# Fitting a nanobody to an acidic patch on archease

This site on the protein archease posed a problem of mixed chemistry: exposed hydrophobic side chains sat on a helix crowded with carboxylates. A binder had to cover the greasy part while accommodating charges that are costly to pull away from water. All structures and binding verdicts here came from computation, not from experiments.

Target sequence: MKRYEYLEHTGDIGIRAYGGTLEELFINAAQGLLESIVDLSTVGTTTQAEIEVAAESLEELIVAWLDELNFRHEVEEVFFRRVEIREISEAPYRLVAVAYGEPVNLAKHVVYTEIKSVTYHQLIVEQTPDNRWMAQVIFDL

Starting nanobody (VHH): QLQLVESGGGLVQAGGSMRLSCAASRNIIDYAVGWHRQAPGKQRELVAKIYRTYIKYADSVKGRFTISRDNTKNTVYLQMNSLKVEDTAVYYCAALERGPYTEYWGQGTQVTVSS

Residues are numbered sequentially along each chain, not by an antibody scheme. Initially, the binder's Ala32, Tyr51, Leu96, Arg98 and Tyr101 surrounded target Phe71, while its Lys49 and Lys56 paired with target Glu77. Each design was made from, and compared with, the best design so far.

Design 1. K56H+G99N ranked far lower than the start. Binder Lys56, in CDR2, had formed a salt bridge with target Glu77, and the backbone of Gly99, in CDR3, had hydrogen-bonded to target Asp67. The variant could not be placed reliably. A mostly neutral histidine may have forfeited the bridge, but either mutation could have been responsible.

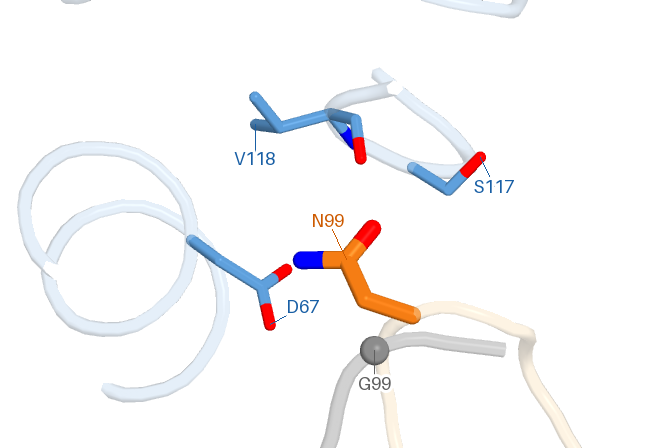
G99N, overlaid on the earlier pose near target Asp67, Ser117 and Val118, with the old residue gray, the new one orange and target residues blue. Here and below, any dashes link polar atoms that lie close in one sampled model; the description keeps to bonds found in a majority of the models.

Design 2. K56Y+Y101V+E103T was predicted to be severely damaging, and its binding geometry was uncertain. It removed both the lysine facing target Glu77 and binder Tyr101, which had hydrogen-bonded to target Asn70 and the Phe71 backbone while resting against Phe71, Glu74 and Lys116. Binder Glu103 had made no consistent contact.

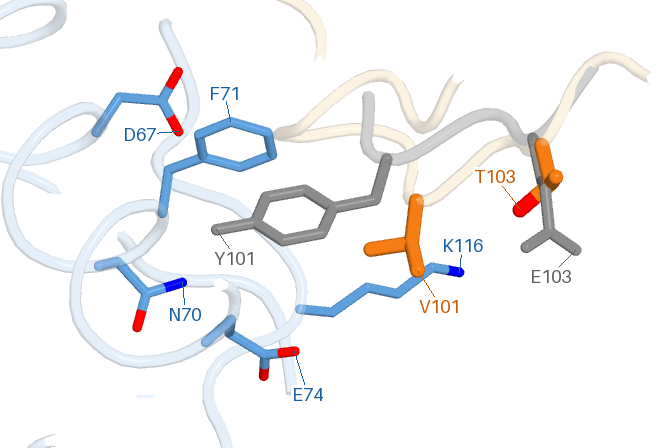
Y101V+E103T, overlaid on the earlier pose near target Asn70, Phe71, Glu74 and Lys116.

Design 3. With R98Y+G99S+Y101F, the nanobody was predicted to bind much more weakly. Its Arg98 had formed salt bridges with target Asp67 and Glu68, which tyrosine cannot do, and its new Phe101 lacked a hydroxyl for hydrogen bonding. No dependable pose emerged, so these remained only plausible causes.

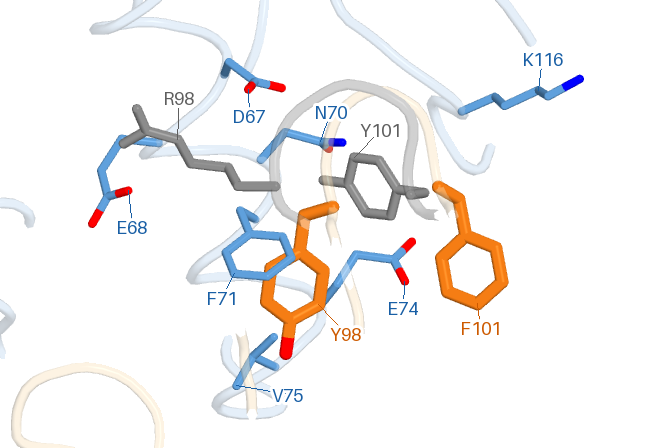
R98Y+Y101F, overlaid on the earlier pose near target Asp67, Glu68, Asn70 and Phe71.

Design 4. Y101R ranked higher and became the best design so far. The arginine gave up the tyrosine's hydrogen bonds but stayed against target Phe71 and formed salt bridges with Asp67 and Glu74. A long side chain with a positive tip probably suited an aromatic ring flanked by acids.

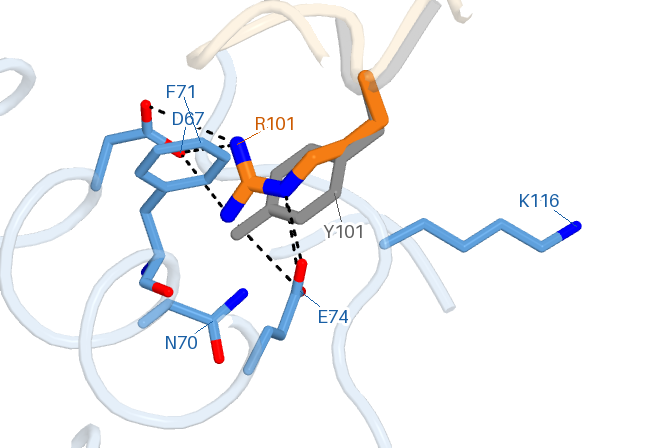
Y101R beside target Asp67, Phe71 and Glu74.

Design 5. E97I+G99N+R101S ranked worse than design 4. Binder Ser101 lost the arginine's salt bridges, and Asn99 only grazed target Asp67, Ser117 and Val118, without glycine's backbone hydrogen bond. Binder position 97 stayed marginal, and a new contact between binder Tyr51 and target Val75 evidently did not compensate.

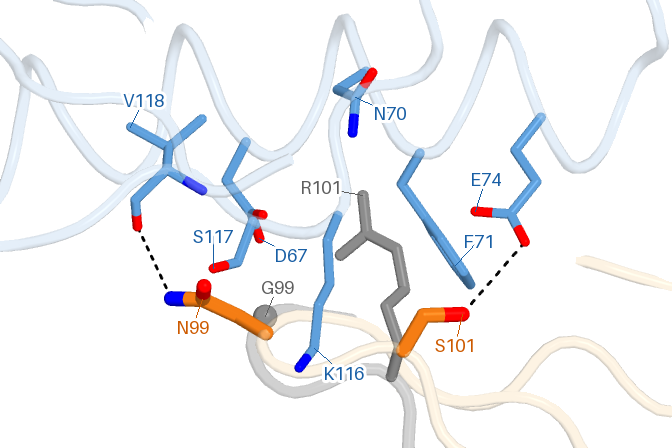
R101S+G99N near target Asp67, Glu74, Lys116 and Val118.

Design 6. R101H+T102P was predicted to destabilize the complex greatly. Where the binder's arginine had reached target Asp67, Phe71 and Glu74, histidine held no lasting contact, perhaps because it is shorter and mostly uncharged. Binder position 102 engaged nothing steadily before or after, and proline's own effect was not isolated.

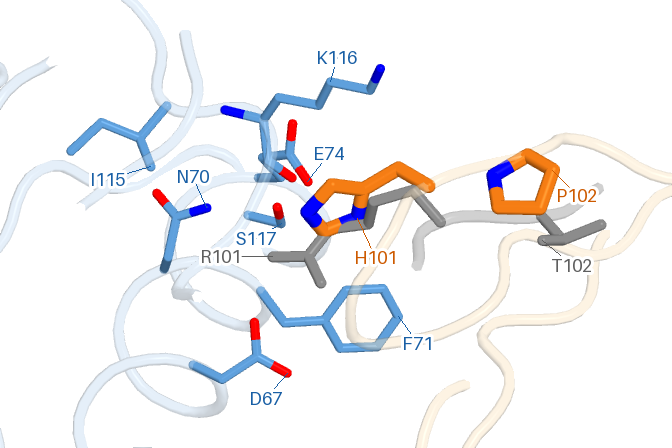
R101H+T102P near target Asp67, Phe71, Glu74 and Lys116.

Design 7. E97R ranked lower. Like the glutamate before it, binder Arg97 only brushed target Phe71, so the contacts did not explain the result. Extra positive charge was not automatically useful against this acidic site.

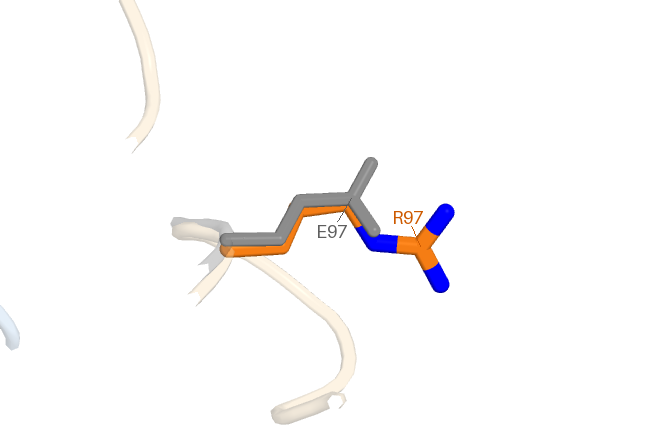
E97R, with no target residue close enough to be drawn.

Design 8. Much weaker binding was predicted for R101M, which yielded no trustworthy pose. Methionine is long and flexible like arginine but cannot form salt bridges with target Asp67 and Glu74. Since tyrosine had also supported a defined interface from this position, polar interactions seemed to matter beyond reach alone.

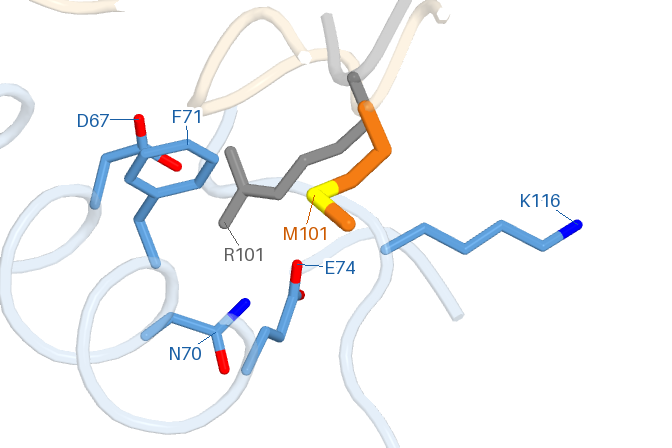
R101M, overlaid on the earlier pose near target Asp67, Phe71 and Glu74.

Design 9. Y51F ranked far worse. The binder's ring still lay against target Phe71 and Arg72, and now Val75, but its hydrogen bond to Glu68 vanished with the hydroxyl. Binder Arg52 paired with that glutamate instead, coming close to target Arg72. The lost bond and the repulsion between arginines may both have contributed.

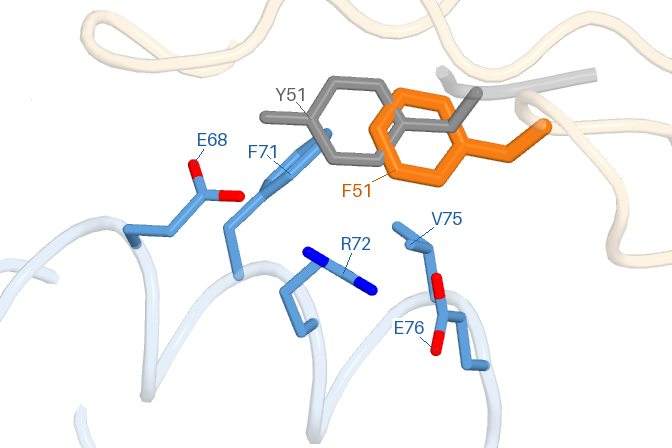
Y51F beside target Glu68, Phe71, Arg72 and Val75.

Design 10. A32G+Y51F+E97V was predicted to be highly damaging, and no convincing complex was found. Besides removing the same hydroxyl, it deleted the methyl group of binder Ala32, in CDR1, which had touched target Phe71 and Val75. Y51F alone had already cost heavily, so little could be concluded about its companions.

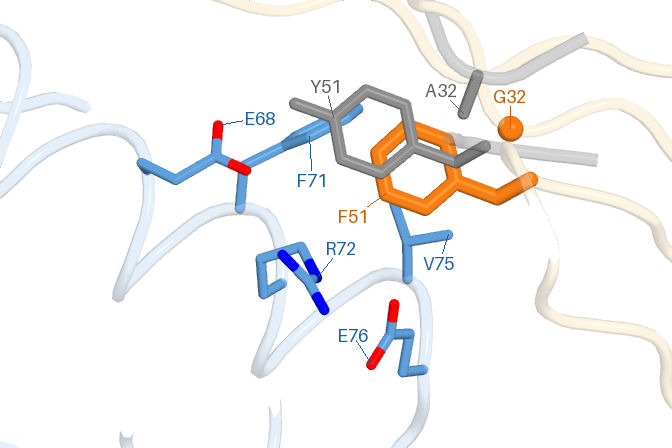
Y51F+A32G near target Glu68, Phe71 and Val75.

Design 11. Y51Q+L96I+R101Y fell far below design 4 in rank, leaving its contacts unresolved. Glutamine removed the binder ring that had covered target Phe71 and Arg72, isoleucine reshaped another neighbor of Phe71, and the return to tyrosine undid the earlier gain. Their shares could not be separated.

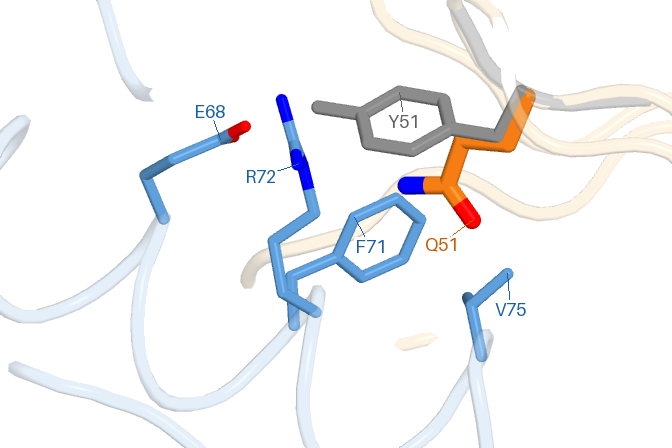
Y51Q, overlaid on the earlier pose near target Glu68, Phe71 and Arg72.

Design 12. Y54H was predicted to bind more weakly. Binder Tyr54, in CDR2, had leaned on target Val75 and Glu76, whereas histidine kept only Glu76. Although binder Tyr51 picked up contact with that valine, the smaller, more polar ring probably covered this spot less well.

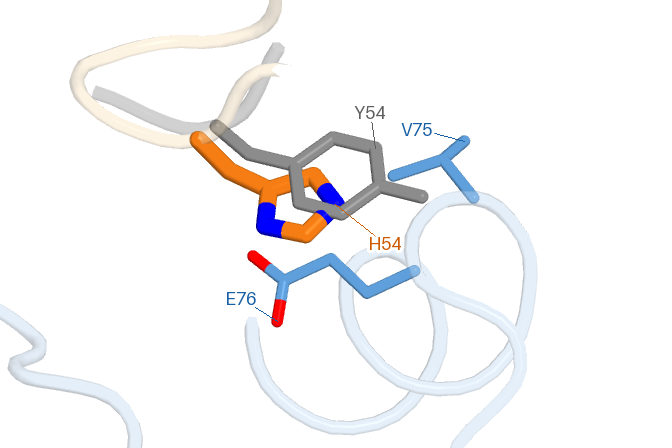
Y54H beside target Val75 and Glu76.

Design 13. E97A+R101K ranked better and replaced design 4 as the best design so far. The contacts offered no clear reason: binder Lys101 lay against target Glu74 without the arginine's salt bridges, and binder Gly99 lost its hydrogen bond to target Asp67. The new alanine hardly met target Phe71. Removing a negative charge near an acidic surface may have helped, but neither mutation was tested alone.

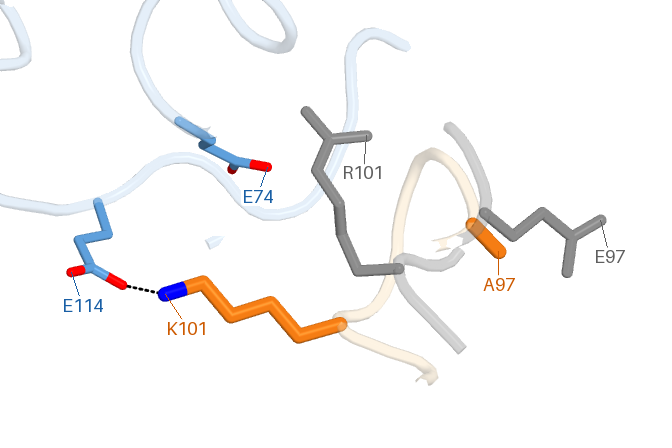
R101K+E97A near target Glu74 and Glu114, with the old binder overlaid on the new pose.

Design 14. A97G+G99V+P100V ranked lower than design 13. These CDR3 positions had made only glancing contacts. Afterward, binder Val99 skimmed target Asp67, and Val100 lost proline's faint touch on target Lys116. Because glycine and proline strongly influence backbone shape, an altered loop was one possible explanation.

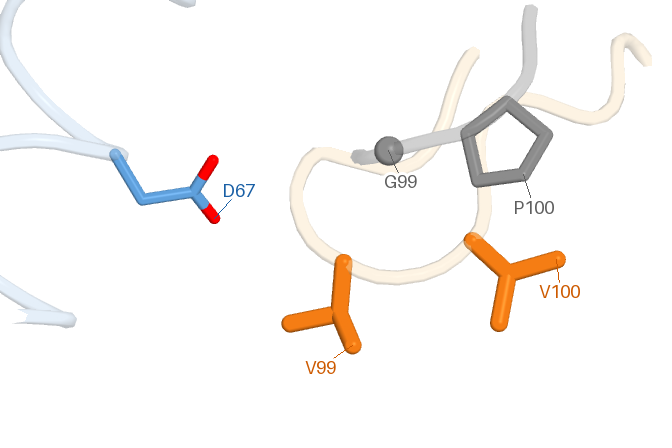
G99V+P100V near target Asp67, with the old binder overlaid on the new pose.

Design 15. Y51F+Y54W+G99N was predicted to be tolerated, ranking about level with design 13, and was not carried forward. The hydrogen bond to target Glu68 again gave way to a salt bridge from binder Arg52, near target Arg72. Binder Trp54 kept the tyrosine's contacts, and Lys56 settled against target Glu77. Binder Asn99 met target Asp67 and Val118, hydrogen-bonding to the latter's backbone. These additions may have offset the missing hydroxyl.

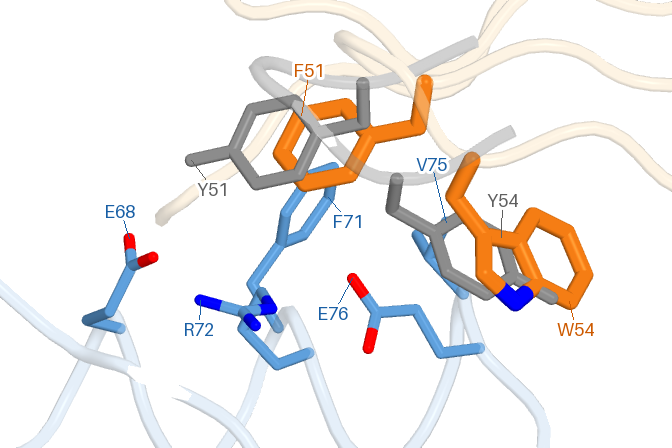
Y51F+Y54W beside target Glu68, Arg72, Val75 and Glu76.

Design 16. Y54F+P100R+T102P was predicted to bind more tightly than design 13 and was kept. Binder Phe54 preserved contact with target Val75 and Glu76, while binder Arg100 lay along target Glu114 and Lys116, forming a salt bridge with the glutamate. Binder Pro102 found no steady partner. Meanwhile, binder Ala32 left target Phe71, and binder Lys49 lost its bridge to target Glu77. The new ion pair was a plausible source of the gain, though no variant isolated it.

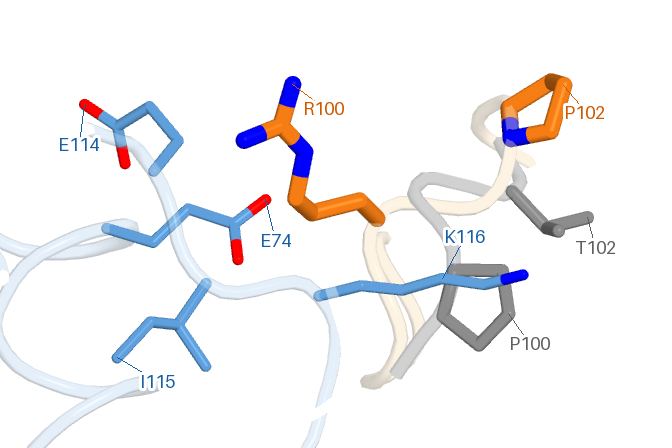
P100R+T102P near target Glu74, Glu114 and Lys116.

Design 16 was the best overall. Carrying Y54F+E97A+P100R+Y101K+T102P, it ranked far higher than the start and had a confidently predicted interface.

Final sequence: QLQLVESGGGLVQAGGSMRLSCAASRNIIDYAVGWHRQAPGKQRELVAKIYRTFIKYADSVKGRFTISRDNTKNTVYLQMNSLKVEDTAVYYCAALARGRKPEYWGQGTQVTVSS

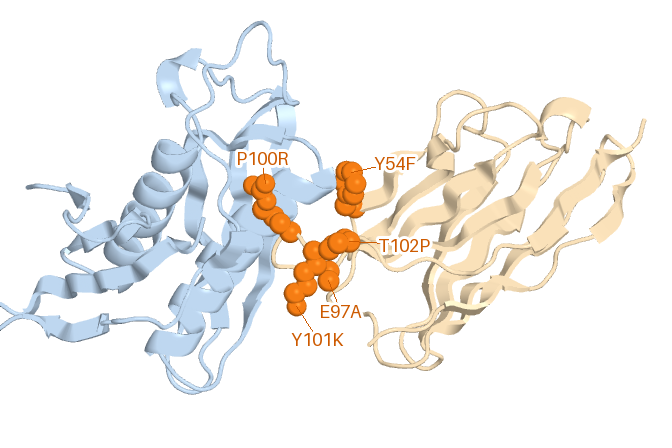
The final complex, with archease pale blue, the nanobody pale orange and side chains that differ from the start as orange spheres.

The predictions favored a binder with a hydrophobic center and precisely placed positive charges around it. In the center, its Tyr51 and Leu96 covered target Phe71, and its Ala32, Tyr51 and Phe54 covered target Val75, whose backbone accepted a hydrogen bond from binder Lys49. Position 51 favored a ring with a hydroxyl for target Glu68, while position 54 appeared to want a hydrophobic aromatic ring, with or without one. Around the edge, binder Lys56 paired with target Glu77, binder Arg98 with target Asp67 and Glu68, and binder Arg100 with target Glu114. Every improved design had arginine or lysine at 101, although that lysine was not among the final interface contacts.

The predictions disfavored histidine at binder position 54, arginine at 97, methionine at 101, and removing the Tyr51 hydroxyl without compensation. They also argued against replacing binder Lys56 or Arg98, though less firmly, because those mutations were tried only in combination with others.